Mutating a minibinder against a bacterial methyltransferase domain

The target is a bacterial methyltransferase domain-containing protein.

Target sequence: MPHRKLASLCCFALLISPLSAEEIPPALKEYQGRTIAQTMHYQGAPWLIRESREREEDCTTMVKQLGLKPGMIACDMGCGNGFYTLKMAEVVGAEGRVLAVDIQPEMLRLLQARAEEAEIKNVDRILGDVHDPKLPAGQVDLILCIDVYHEFSHPVQMLAAMRESLKPTGRLVLVEFRAEDENVPIKPLHKMSKDQVNKELTANGFRLARQFDDLPWQHMMFYARDDSPKDEAKLAPEQPPTETEPASK

Starting binder: MSDEELEKEVQKIIEEILEEYKSAKDPIIPEFHVLLSKKLKKNKGNKQVVEKLQEIFPFAISD

All structures and binding outcomes here are computed predictions, and none has been tested by experiment.

The first round introduces E7K and Y21L, and the binder is predicted to outperform the starting design. K7, in the first helix, gains a backbone hydrogen bond with target Q43. L21 still leans on target W47 but gives up the tyrosine's hydrogen bond to target E56. Binder I28 now engages W47, S52 and E56, suggesting that the smaller leucine lets the second helix settle in. This variant becomes the current lead.

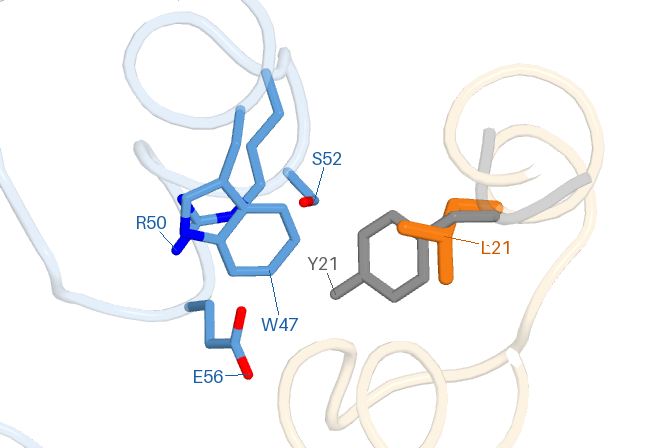
Y21L near target W47, R50, S52 and E56, with the old side chain gray, the new one orange and target residues blue. Throughout, dashed lines are the polar contacts of just the one model drawn; the text counts only contacts that most of the models share.

Next, F32L and L40I likely make the binder looser than the current lead. In the second helix, L32 still meets target W47, while position 40 has no lasting contact before or after. Leucine may cover the tryptophan less well than an aromatic ring, though L40I could also disturb the helix. Both are discarded.

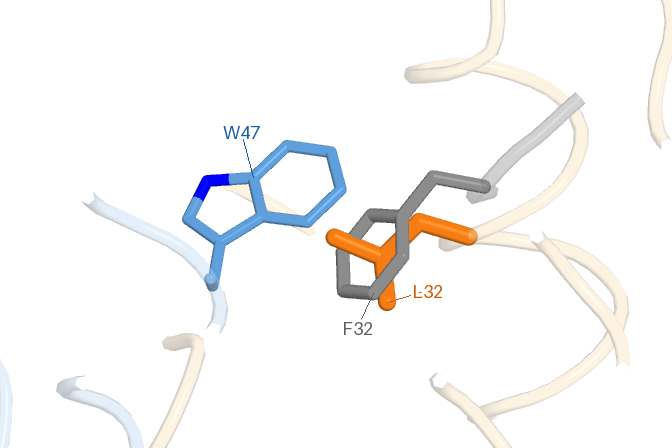
F32L beside target W47.

The binder bearing I14L and D26E is predicted to stick far worse than the current lead. Residue 14 moves from target Q43 to P46, and the loop residue at 26 loses its salt bridge to target R55. The binder shifts, pulling its L21 and I28 off target W47. Glutamate preserves the charge, but its extra length may not suit this site.

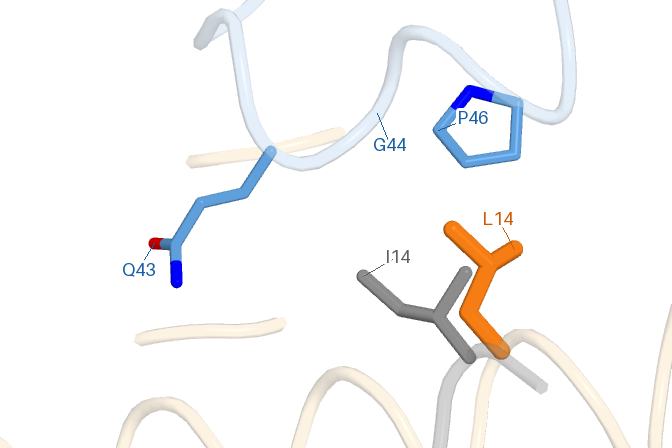
I14L near target Q43, G44 and P46.

Predicted binding by the D26L, I56K variant trails the current lead by a wide margin, and no reliable bound structure emerges. Leucine cannot form the salt bridge to target R55, and lysine puts a charge where I56, in the third helix, rested against target H41 and Q43. Either could be responsible.

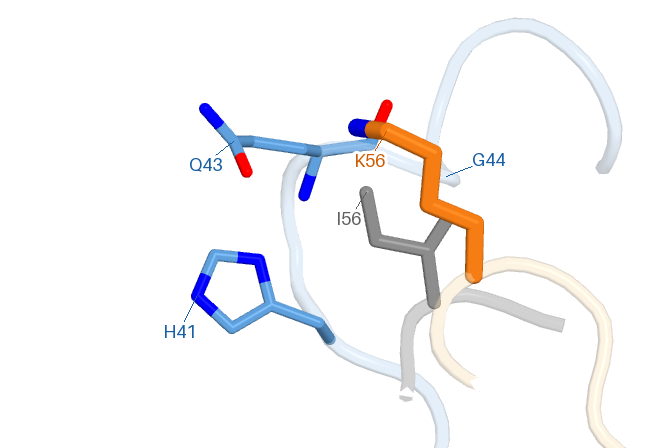
I56K near target H41, Q43 and G44.

With I29F and I61V in place, the binder is expected to underperform the current lead. V61, in the tail, retains contact with target I186 and K187. F29, in the second helix, reaches target F177 and W217 but leaves W47, as do binder L21 and I28. The larger ring may gain its new partners at the cost of the packing around W47.

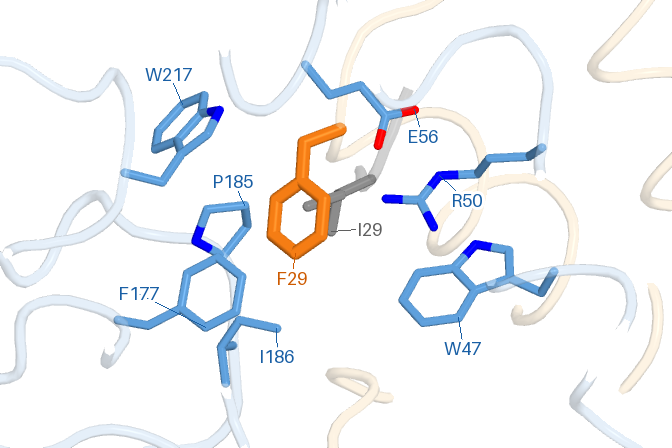
I29F among target W47, E56, F177, P185, I186 and W217.

P30N and E55Y likely loosen binding relative to the current lead. Y55 lies against target H41, as the glutamate did, while N30 only grazes target P185. Binder D26 ends up near target E56, a like charge, and binder P58 loses its backbone hydrogen bond to target H190. These indirect changes may explain the setback.

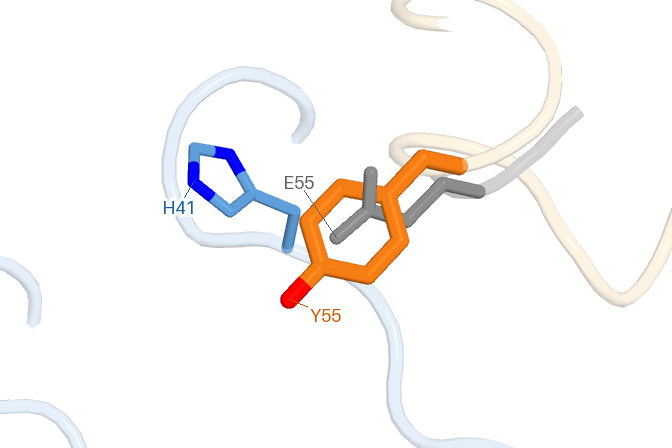
E55Y beside target H41.

The binder bearing H33N and F59W is predicted to stick better than the current lead. N33, in the second helix, preserves the histidine's hydrogen bond to the backbone of target P185. In the tail, W59 drops target M40 but keeps W47, I186, H190 and the backbone bond to K187. The broader ring may fill this site better, although the contacts show no clear gain. Both mutations are carried forward.

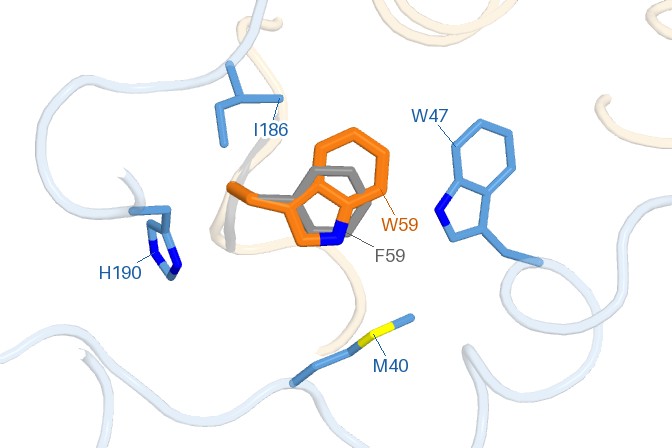
F59W among target M40, W47, I186 and H190.

Modelled binding by the K52F, A60P variant falls short of the current lead. F52, in the third helix, presses on target H41 and Q43, which the lysine only brushes in this lead. P60, like alanine, hardly meets target K187. Binder P58 switches its backbone hydrogen bond from target H190 to K187, so the added proline may distort the tail.

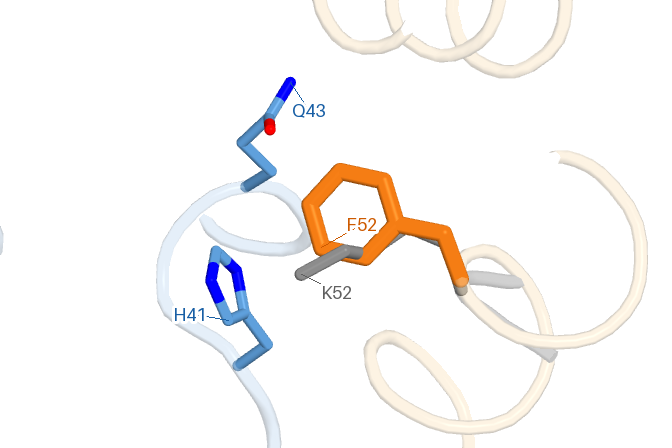
K52F beside target H41 and Q43.

With P27M and F32Y in place, the binder is predicted to underperform the current lead badly. M27 and Y32 keep their respective target partners, W217 and W47. However, binder D26 loses its salt bridge to target R55, and binder L21 leaves W47. Removing proline may relax the loop that positions D26, or the new hydroxyl may fit poorly.

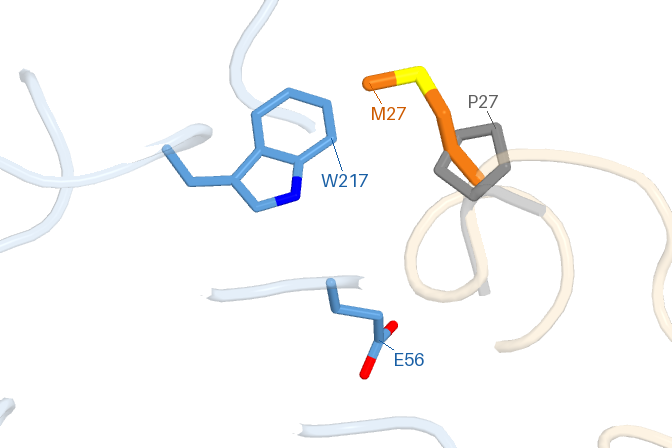
P27M near target E56 and W217.

I29R and P30T likely make the binder tighter than the current lead. R29 keeps contact with target W47, F177 and P185, adds I186 and forms a salt bridge with E57. Its long stem can plausibly do the isoleucine's nonpolar work while its tip pairs with the acid, despite the positive target R50 nearby. The backbone hydrogen bond to target E56 is lost, and T30 only skims target P185. Both mutations join the lead.

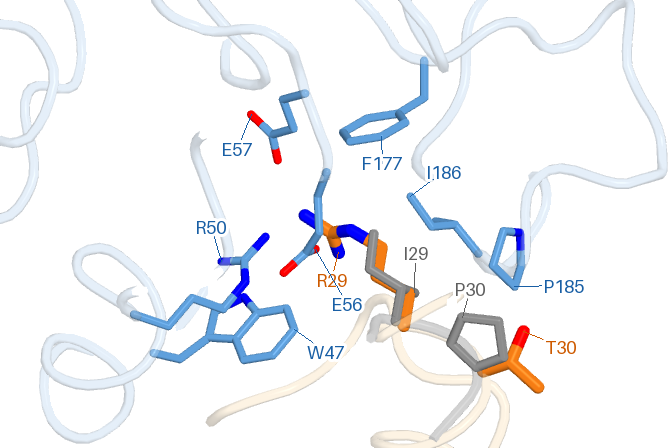
I29R and P30T near target W47, R50, E56, E57, F177, P185 and I186.

The binder bearing R29K and E55Q is expected to stick much worse than the current lead. Position 55 stays marginal, near target T39 and H41. K29 holds none of the arginine's contacts, and binder L21, D26 and P27 also lose interactions. Positive charge alone seems insufficient, perhaps because lysine lacks arginine's reach and flat, hydrogen-bonding tip.

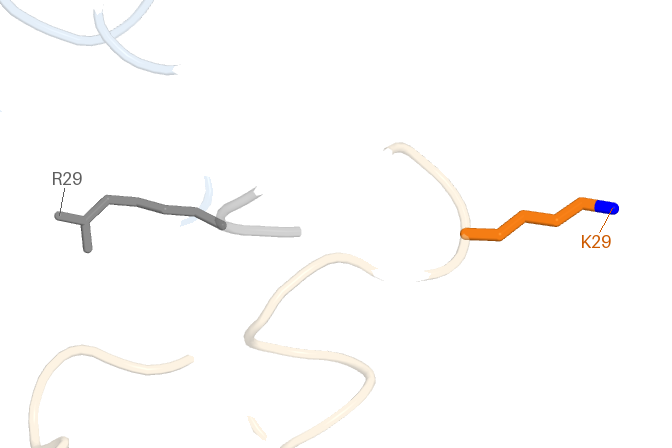
R29K, with the old binder laid onto the new pose and no target residue close enough to draw.

Computed binding by the V10Y, I14V variant trails that of the current lead. In the first helix, Y10 rests on target Q43 and hydrogen-bonds to it, while V14 loses the isoleucine's faint contact there. Binder K52 and I56 both come away from target H41, a loss that appears to outweigh the new bond.

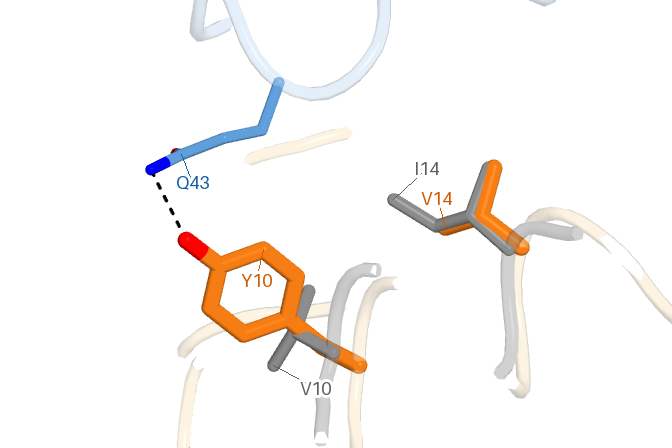
V10Y and I14V beside target Q43.

With I14R and K52Y in place, the binder is predicted to perform far below the current lead, and it cannot be placed on the target with confidence. The mutations replace a lysine that now hydrogen-bonds to target H41 and put a charge at a nonpolar position near target Q43. With no dependable structure, the cause remains open.

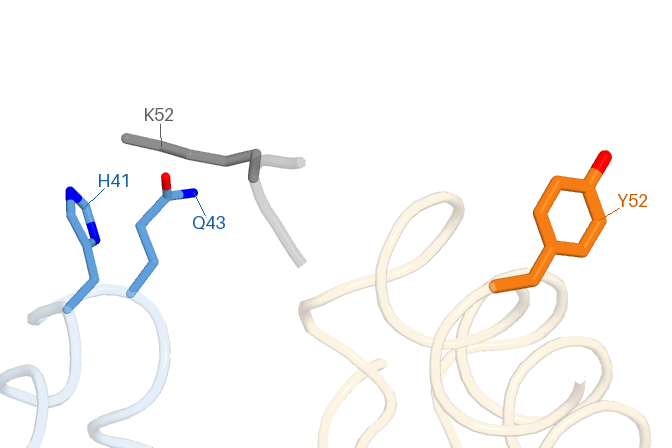
K52Y near target H41 and Q43, with the variant laid onto the earlier design's pose.

K7L and N33P likely make the binder much looser than the current lead. L7 trades the hydrogen bond with target Q43 for simple packing. P33 loses the bond to target P185, and the salt bridge from binder D26 to target R55 also disappears. Proline has no hydrogen bond donor and may disrupt the second helix.

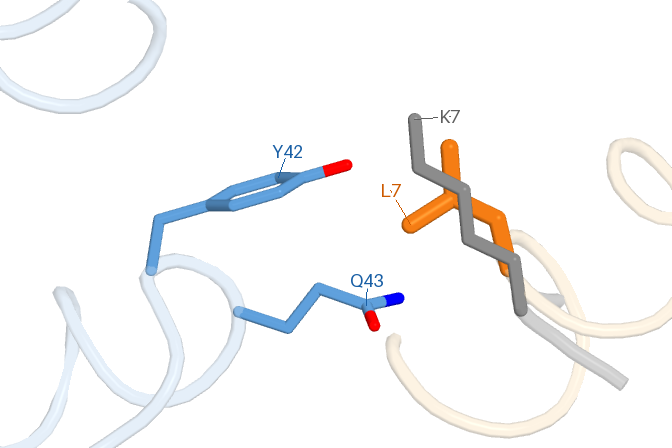
K7L beside target Y42 and Q43.

The binder bearing R29I and W59G is predicted to stick far worse than the current lead, with no trustworthy bound arrangement. Isoleucine forfeits the salt bridge to target E57, and glycine removes the ring lying against target W47, I186 and H190. Earlier leads tolerated I29, so W59G is the likelier cause, though it is not tested alone.

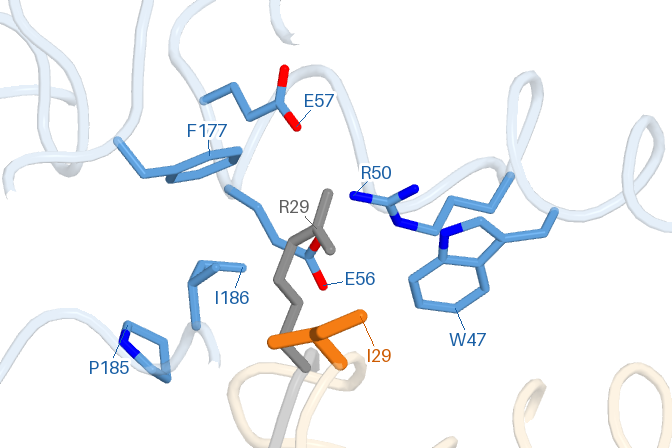
R29I among target W47, R50, E56, E57, F177, P185 and I186.

The best design comes from round ten and carries E7K, Y21L, I29R, P30T, H33N and F59W. It has a confidently modelled interface and is predicted to bind far better than the starting design.

Final binder: MSDEELKKEVQKIIEEILEELKSAKDPIRTEFNVLLSKKLKKNKGNKQVVEKLQEIFPWAISD

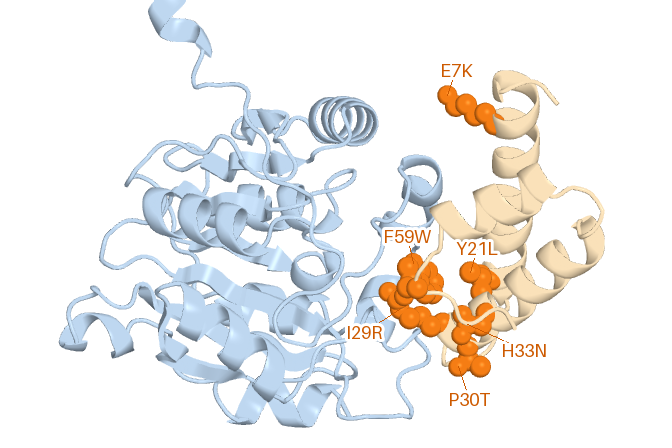
The final complex, with the target pale blue, the binder pale orange and side chains that differ from the start as orange spheres.

The predictions favor a binder that surrounds target W47 with nonpolar side chains, here L18, L21, I28, F32, F57 and W59. They favor a large aromatic at binder position 59, within a tail whose P58, W59 and I61 lie along target P185, I186, K187 and H190. At position 29 they favor arginine, which combines packing with a salt bridge to target E57. The preferred polar contacts also include a short acid at 26 for target R55, a hydrogen bond donor at 33 for the P185 backbone, and lysines at 7 and 52 for Q43 and H41, with a nonpolar residue at 56 beside them.

The predictions argue against proline at 33, glycine at 59, lysine at 29 or 56, and aromatics at 52. Seemingly conservative swaps at 14, 26 and 32 also fare poorly, as do new contacts gained while the binder loses its hold on target W47 or H41. Because every mutation is tested with a partner, these preferences for single positions remain inferences.